User: The target is TcmP, the three-Cys-motif partner protein from Brevibacterium, or possibly one domain of it. The site spans several strands, neighbouring helices and loops, and the binder is a 76-residue minibinder.

Target sequence: MTANDAFFKQRKPVAVFKHKLLVDYLTAWATKLSVYSNGAVAFLDGYAGTGRYEDGTPGSPLVAMNAAQALRDQQSPKVLRNFFVESDPKYFKELKKNVLSHPLGQTARLYPG

Starting binder: DPDDRDTVHVLVVVSRSHDPRLVERPVRSVERYLRRDASRVRIHFVVLDDDDGGGVRVVTRARSSADRRLRRLLFQ

Predicted complex (target, then binder):
């Protein structure tokens, strides 16, 4: 990074933590809790946002969709059902677009709040 | 958990600053969508404290040993 970014600061520690939780733990959590033959698990993101950060990288909803894909691709496939809530109509429109573009997007449930 | 094989576990992430009523209907819809009665659904809430100081606190509502394992994976 070449710029002096004193005013560029990460003031969203909750968003960073939510993202890290999902990246690091969601698949492991789902695998452990679905070890039984009828073990479907679910994830509900109560404040999903648009699904992407401003730089285009996956936000929490798309991380969760990627986790669902990874679980389906395991040697013993697991099912993760994703539910996303976003009450801002502008963000919800973008969320829907981003989620439905995912290969498993039709398996997700989207709620405007 | 081997003693509750027909139970679906749901991880719910919310923020303390979020209106909890916005998730009530979706949570009930999860039960209907998974075609389980409420006694066969175990909900694990992760509530994030998003004050401007950067603190993050996780609160889970434990009903099973799975909640204790989730806490060990996430926090002390």
């Amino acid at each position: 990074m070449t710029a002096n970014d004193a005013f560029f600061k990460q003031r969203k520690p909750v968003a960073v933590f939510k993202h890290k939780l999902l990246v690091d733990y969601l698949t492991a959590w789902a695998t452990k809790l679905s070890v039984y033959s009828n073990g479907a698990v679910a994830f509900l993101d109560g404040y999903a946002g648009t699904g992407r950060y401003e730089d285009g990288t996956p936000g929490s909803p798309l991380v969760a969709m990627n986790a669902a894909q990874a679980l389906r691709d395991q040697q013993s496939p697991k099912v993760l059902r994703n539910f996303f809530v976003e009450s801002d109509p502008k963000y919800f429109k973008e969320l829907k677009k981003n989620v439905l573009s995912h290969p498993l997007g039709q398996t997700a449930r989207l709620y405007p709040g | 958990d081997p003693d509750d094989r027909d139970t679906v576990h749901v991880l719910v992430v919310v923020s303390r600053s979020h209106d909890p009523r916005l998730v009530e209907r979706p949570v009930r819809s999860v039960e209907r969508y998974l075609r389980r009665d409420a006694s066969r659904v175990r909900i694990h809430f992760v509530v994030l404290d998003d004050d401007d100081g950067g603190g993050v606190r996780v609160v889970t509502r434990a009903r099973s040993s799975a909640d204790r394992r989730l806490r060990r994976l996430l926090f002390q």

What kind of evidence do we have?

Model: All structures and outcomes here are computed, and nothing is measured at the bench. Each mutant carries swaps in the binder and is compared with the running best from which it is made.

User: What does L11I do?

Model: L11, in the binder's first strand, rests against target W29 and F43 and forms backbone hydrogen bonds with A42 and L44. The swap brings a large predicted loss. The mutant has no reliable placement on the target; perhaps branching next to the backbone fits poorly here.

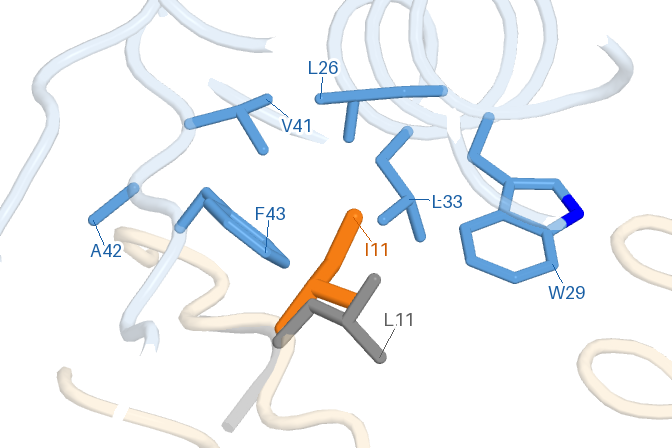
L11I near target W29, A42 and F43, with the old side chain gray, the new one orange and target residues blue. These views use one predicted model apiece and draw its polar contacts as dashes; a bond that most other predictions lack is treated as absent in the text.

User: And D1K?

Model: D1, at the binder's tip, has no lasting contact with the target. The mutant ranks worse. Lysine finds no steady partner either, so the contacts don't explain this.

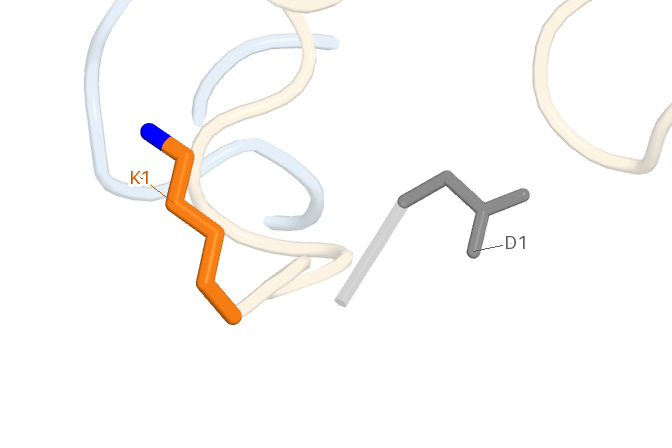
D1K, with the old binder laid onto the new pose and no target residue close enough to draw.

User: What about P26V?

Model: P26, in the binder's first helix, lies against target V85 and Y111. Valine gives a predicted loss. It keeps both partners and adds target L44, while binder H18 reaches target G46. The cause is unclear, but extra contacts evidently need not mean a better design.

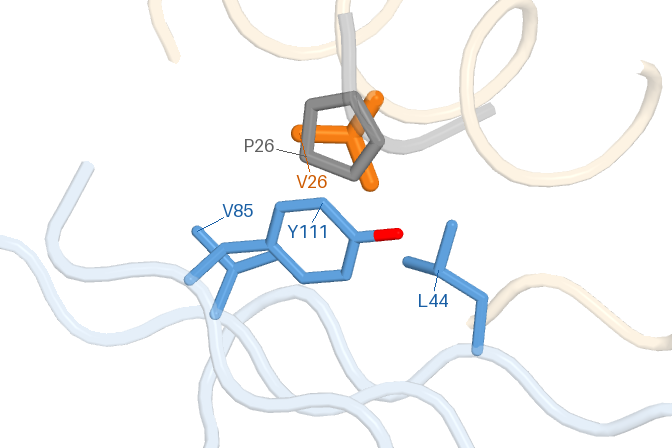
P26V beside target L44, V85 and Y111.

User: How do D6Q and D50Y fare together?

Model: Both sit in binder loops, where D6 hydrogen-bonds to target N38 and D50 touches target V14. The pair ranks worse. Y50 still meets V14, but Q6 loses the hydrogen bond, a possible cause that cannot be separated from the tyrosine's effect.

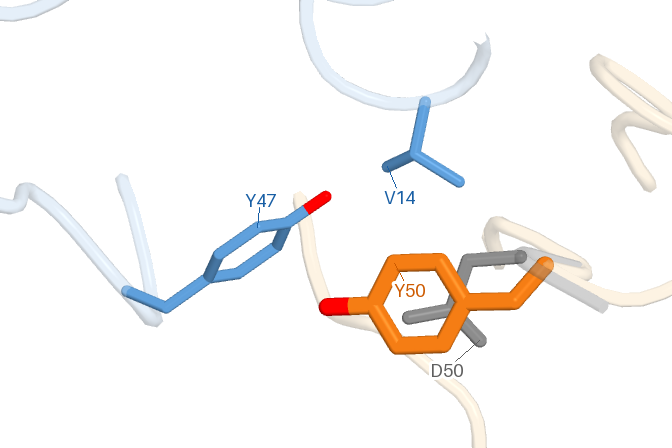
D50Y near target V14 and Y47.

User: What happens with S15R and L48F?

Model: S15, in the first strand, touches target Y47, and L48, in the second, meets target V14, F17 and K18. This is a predicted gain, and the mutant becomes the running best. R15 stays on Y47, while F48 contacts F17, K18 and L21. Binder D4 now touches target Y36, and D6 and T7 bond to its backbone, though binder S29 leaves target Y111. The larger side chains may cover the surface better, but neither earns the credit alone.

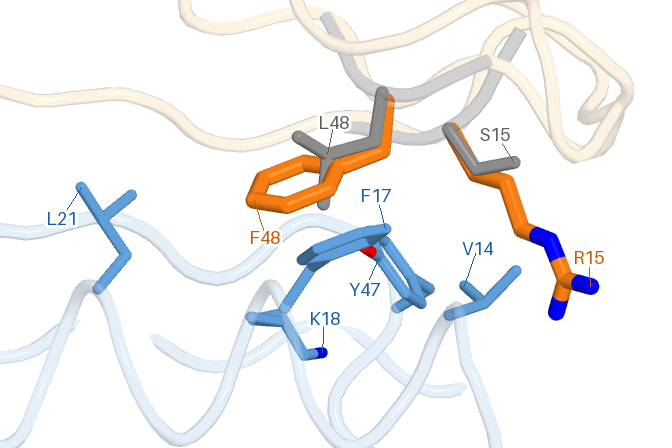
L48F and S15R among target V14, F17, K18, L21 and Y47.

User: And V13L with D52Y?

Model: V13, in the first strand, touches target F43 and D45 and pairs with the backbone of L44 and G46; loop residue D52 has no steady partner. The ranking hardly moves, so neither swap is kept. L13 preserves the pairing and contacts target K18, L22 and F43, while Y52 only grazes target R11. There seems to be room for leucine, without an evident reward.

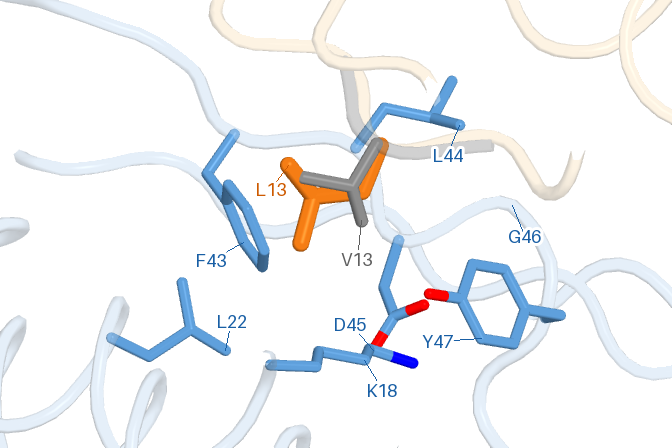
V13L near target K18, L22, F43, L44 and G46.

User: What about V12Y with H44F?

Model: V12, in the first strand, sits against target L44, and H44, in the second, just brushes target W29. This mutant ranks far worse. Y12 adds target G46 and F44 remains marginal, while binder D6 and T7 lose their backbone bonds to target Y36 and new bonds form to S37. Tyrosine may be too bulky within the paired strand, though either swap could be responsible.

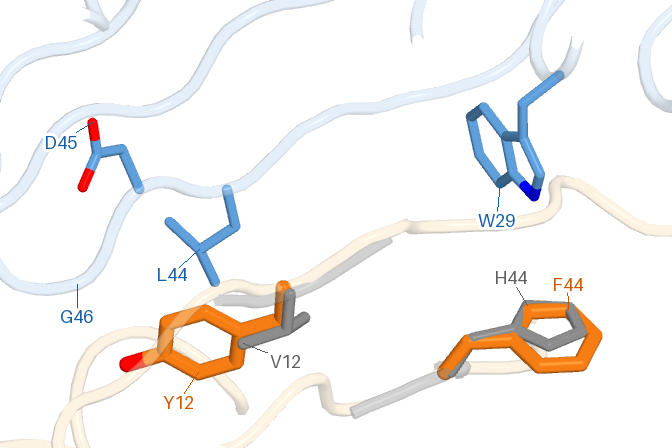
V12Y and H44F with target W29, L44, D45 and G46.

User: What does R15F do alone?

Model: Binder R15 lies against target Y47. Replacing it causes a large predicted loss. F15 reaches target V14 and K18 as well as Y47, but the binder shifts, and its D4, D6 and H9 lose contacts with target Y36. A rigid ring may fit this spot less easily than a small or flexible polar side chain.

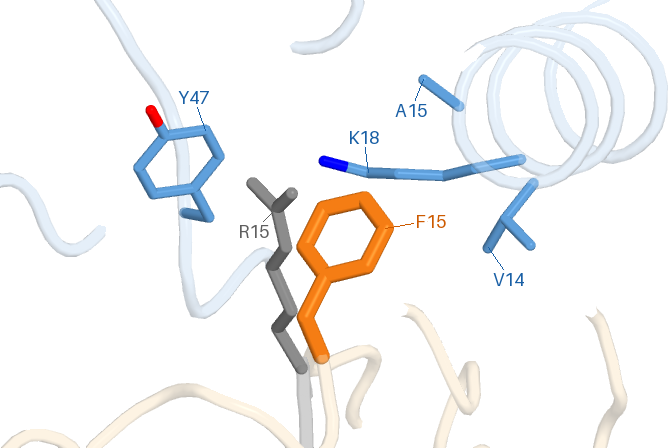
R15F beside target V14, A15, K18 and Y47.

User: And H18Q?

Model: H18, in the loop after the binder's first strand, leans on target Y47. Glutamine ranks better and joins the running best. It hydrogen-bonds to the backbone of target G46, while binder T7 bonds to target S37 and binder S29 returns to target Y111. The amide plausibly helps by satisfying a backbone group where the strand pairing ends.

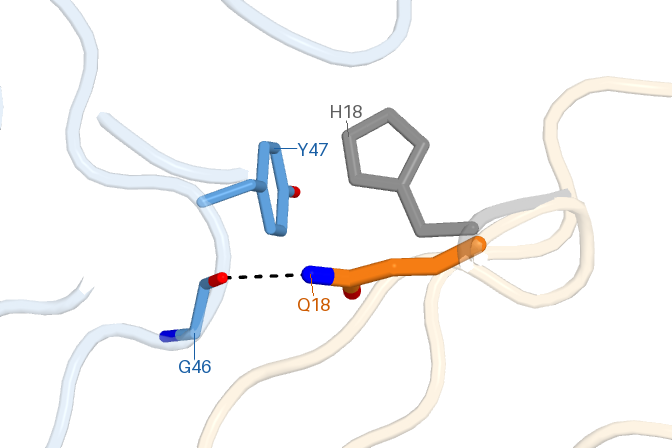
H18Q next to target G46 and Y47.

User: How about Q18R with Y33D?

Model: Q18 makes that bond to G46, and Y33, in the first helix, lies on target F83 and R109. The result is a predicted loss. D33 forms a salt bridge with R109, but R18 gives up the bond and merely skims target S87, and several contacts with target Y36 disappear. Those losses may outweigh the new charge pair.

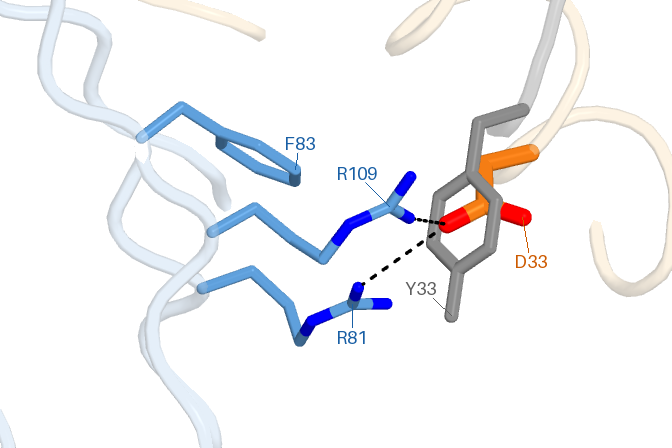
Y33D near target R81, F83 and R109.

User: What comes of R5Y with F48L?

Model: Loop residue R5 grazes target Y36, while F48 now touches target V14, F17, K18 and L21. The mutant ranks about level, and the running best stands. Y5 remains peripheral, and L48 keeps all those partners except L21. Leucine thus seems adequate, hinting that S15R mattered more in the earlier pair, although R5Y clouds the comparison.

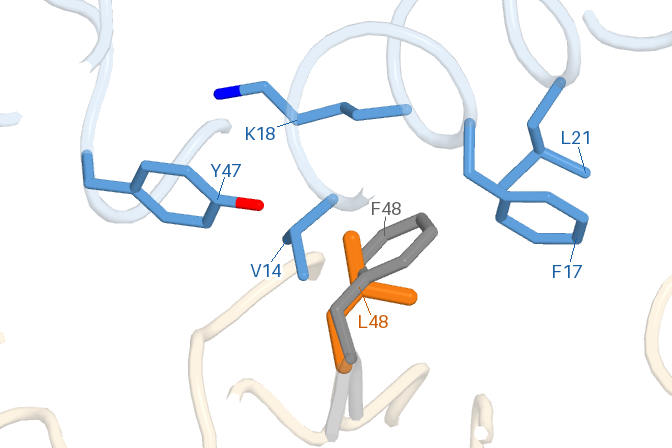
F48L among target V14, F17, K18 and L21.

User: And V27A with V46R?

Model: V27, in the first helix, scarcely reaches target L44, and V46, in the second strand, scarcely reaches target L21. Together the swaps rank far worse. A27 stays marginal, R46 touches and hydrogen-bonds to target Y25, and contacts with target Y36 are lost. A charge near this hydrophobic surface may be costly, or alanine may support the binder's fold less well.

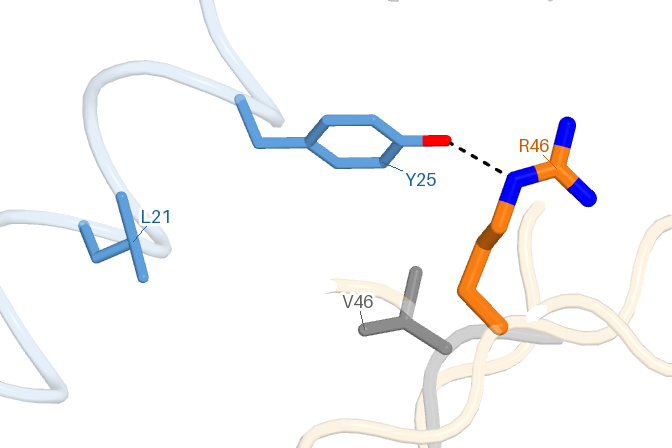
V46R beside target L21 and Y25.

User: What about D4N with P26I?

Model: Loop residue D4 touches target Y36, and P26 still meets target V85 and Y111. The prediction is essentially unchanged, so neither is carried forward. N4 keeps its contact, and I26 adds target L44. Valine did likewise in an earlier background yet ranked worse, so reaching L44 apparently does not decide the outcome.

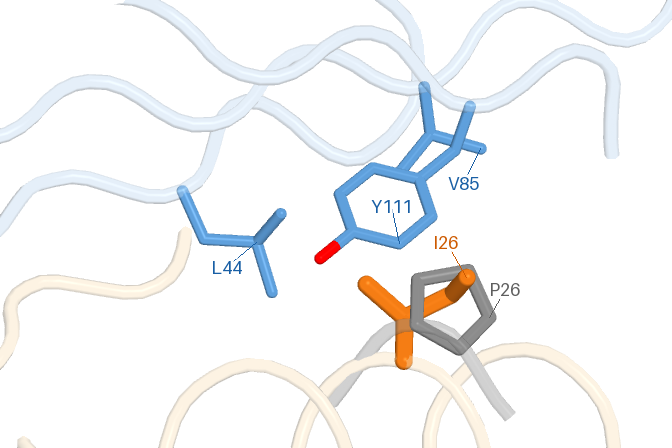
P26I against target L44, V85 and Y111.

User: How do D4Y and H9W fare?

Model: D4 rests on target Y36. H9, in the first strand, nestles against target W29, L33 and Y36 and bonds to the backbone of A42. A large predicted loss follows. W9 keeps the backbone bond and L33 but loses both aromatic neighbours, and Y4 barely reaches Y36. Tryptophan may be too big for this niche, though its effect is not isolated.

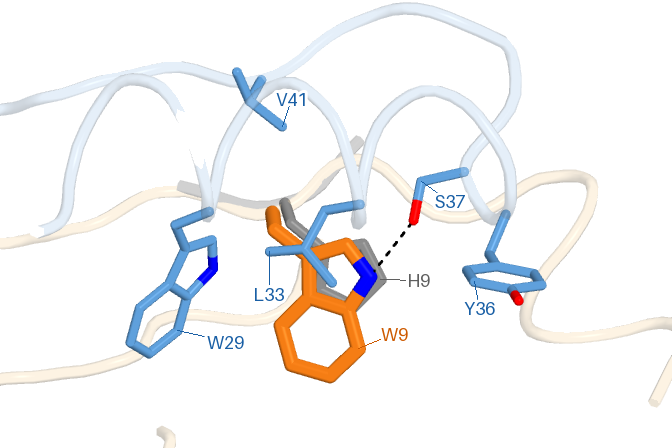
H9W near target W29, L33 and Y36.

User: What happens with V8S and Y33E?

Model: V8, in the first strand, touches target V41, and Y33 lies on target F83 and R109. This mutant ranks better and becomes the running best. S8 hydrogen-bonds to the backbone of target A40, and E33 forms salt bridges with target R81 and R109. The binder shifts, trading backbone bonds with target Y36 for ones with N38, G39 and A40. Glutamate's length may let it span both arginines where aspartate reached one, but the new strand pairing could matter as much.

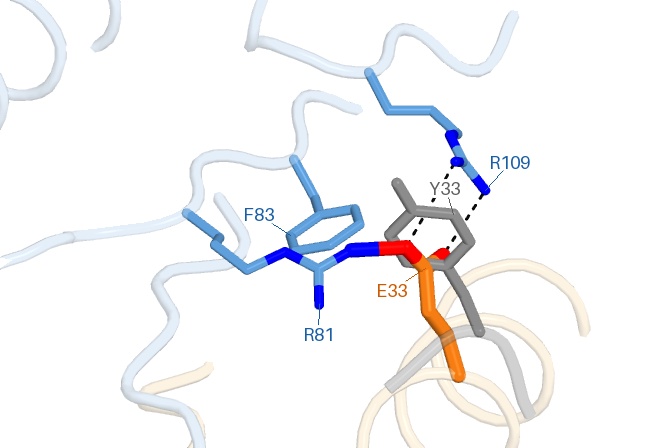
Y33E with target R81, F83 and R109.

User: And P26I with V46I?

Model: P26 contacts target V85 and Y111, and V46 now rests on target L21. There is no clear predicted change, and the running best stays. I26 again adds target L44, and I46 keeps L21. Both spots seem to tolerate a somewhat larger hydrophobic side chain.

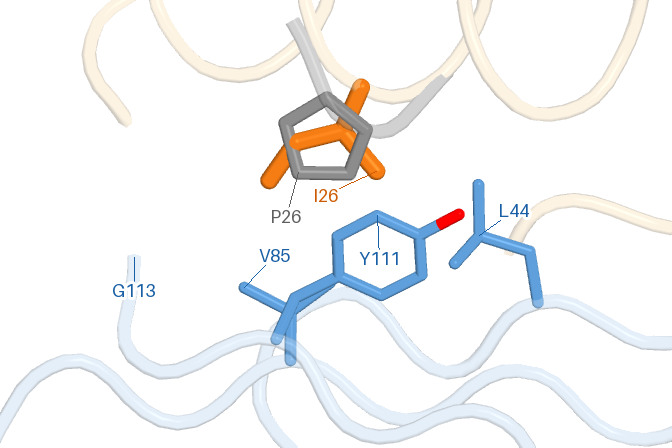
P26I near target L44, V85, Y111 and G113.

User: What does G55A do?

Model: G55, in the binder's third strand, lightly brushes target F8, K9 and Q10. Alanine ranks about the same and is not kept. It has no steady target contact, suggesting that those glancing touches contribute little.

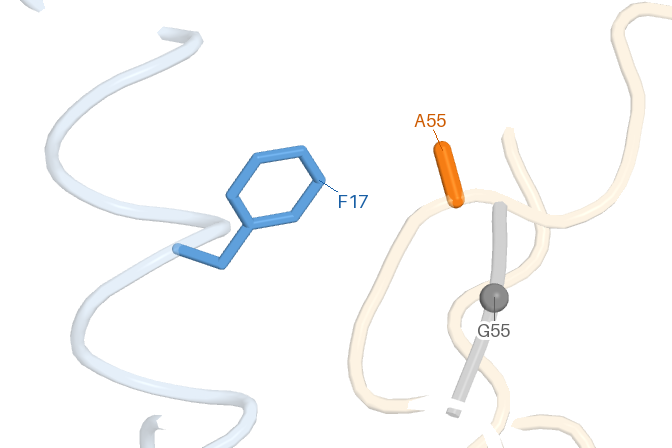
G55A near target F17, with the old binder laid onto the new pose.

User: How about L11V with V30Y?

Model: L11 sits against target W29 and F43, and V30, in the first helix, against target L44 and F83. The predicted loss is large. V11 keeps its partners and backbone bonds, while Y30 meets target A42, R81 and F83. The binder shifts, and its H9 leaves W29. Tyrosine may crowd the interface, or valine's branching may fit poorly, as suspected for isoleucine.

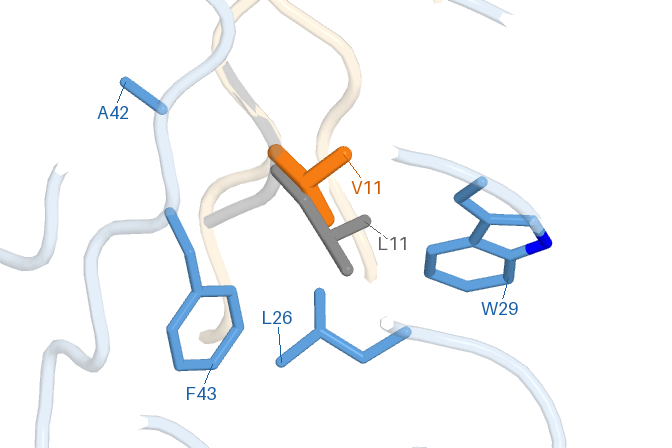
L11V among target L26, W29, A42 and F43.

User: And V46I by itself?

Model: Binder V46 touches target L21. The mutant roughly ties with the running best, which stays in place. I46 keeps the same contact, so its extra carbon appears to add little.

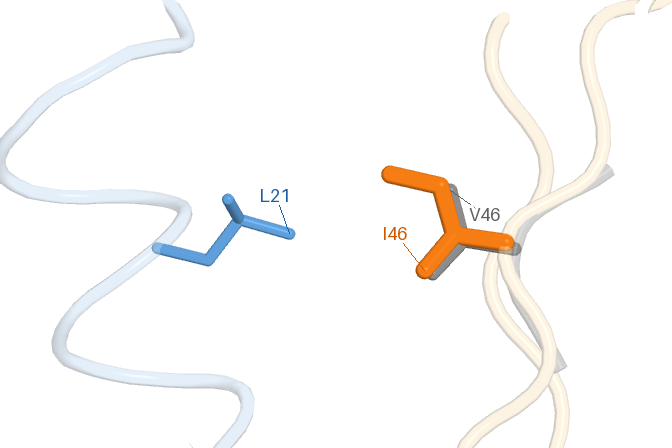
V46I beside target L21.

User: Which design is best overall?

Model: The one carrying V8S, S15R, H18Q, Y33E and L48F. It ranks far better than the start, and its interface is predicted with confidence.

Its sequence: DPDDRDTSHVLVVVRRSQDPRLVERPVRSVERELRRDASRVRIHFVVFDDDDGGGVRVVTRARSSADRRLRRLLFQ

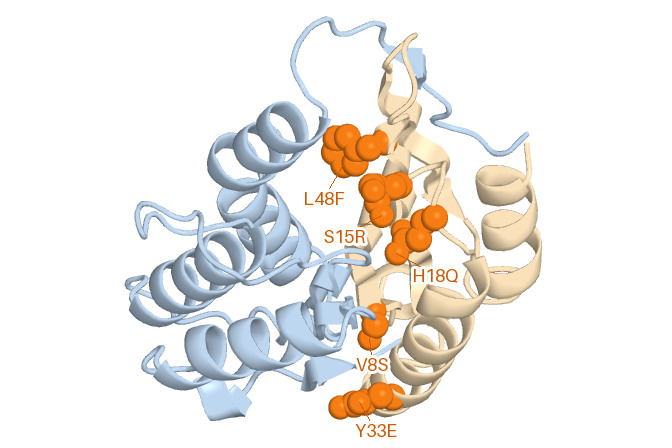
The whole final complex, with the target pale blue, the binder pale orange and side chains that differ from the start as orange spheres.

User: So what does this target want from a binder?

Model: The predictions favor a binder strand paired with the target's backbone from N38 to G46. Along that stretch of the binder they favor histidine at 9, leucine at 11 and modest hydrophobic side chains at 10, 12 and 13. Beyond it, they favor arginine at 15 against target Y47 and glutamine at 18 bonding to target G46.

On one flank, binder P26 and V30 cover target L44, F83, V85 and Y111, while glutamate at 33 pairs with target R81 and R109, favored together with serine at 8. On the other, valine or isoleucine at 46 and phenylalanine or leucine at 48 suit the target helix bearing F17 and L21.

The clearest things to avoid are isoleucine at 11 and phenylalanine at 15, followed by valine at 26 and lysine at 1. Large aromatics at 9, 12 or 30 and arginine at 46 also look unfavorable, though each appears only alongside another swap. Overall, the predictions favor preserving the strand pairing and matching the polar groups at its edges over simply adding bulk.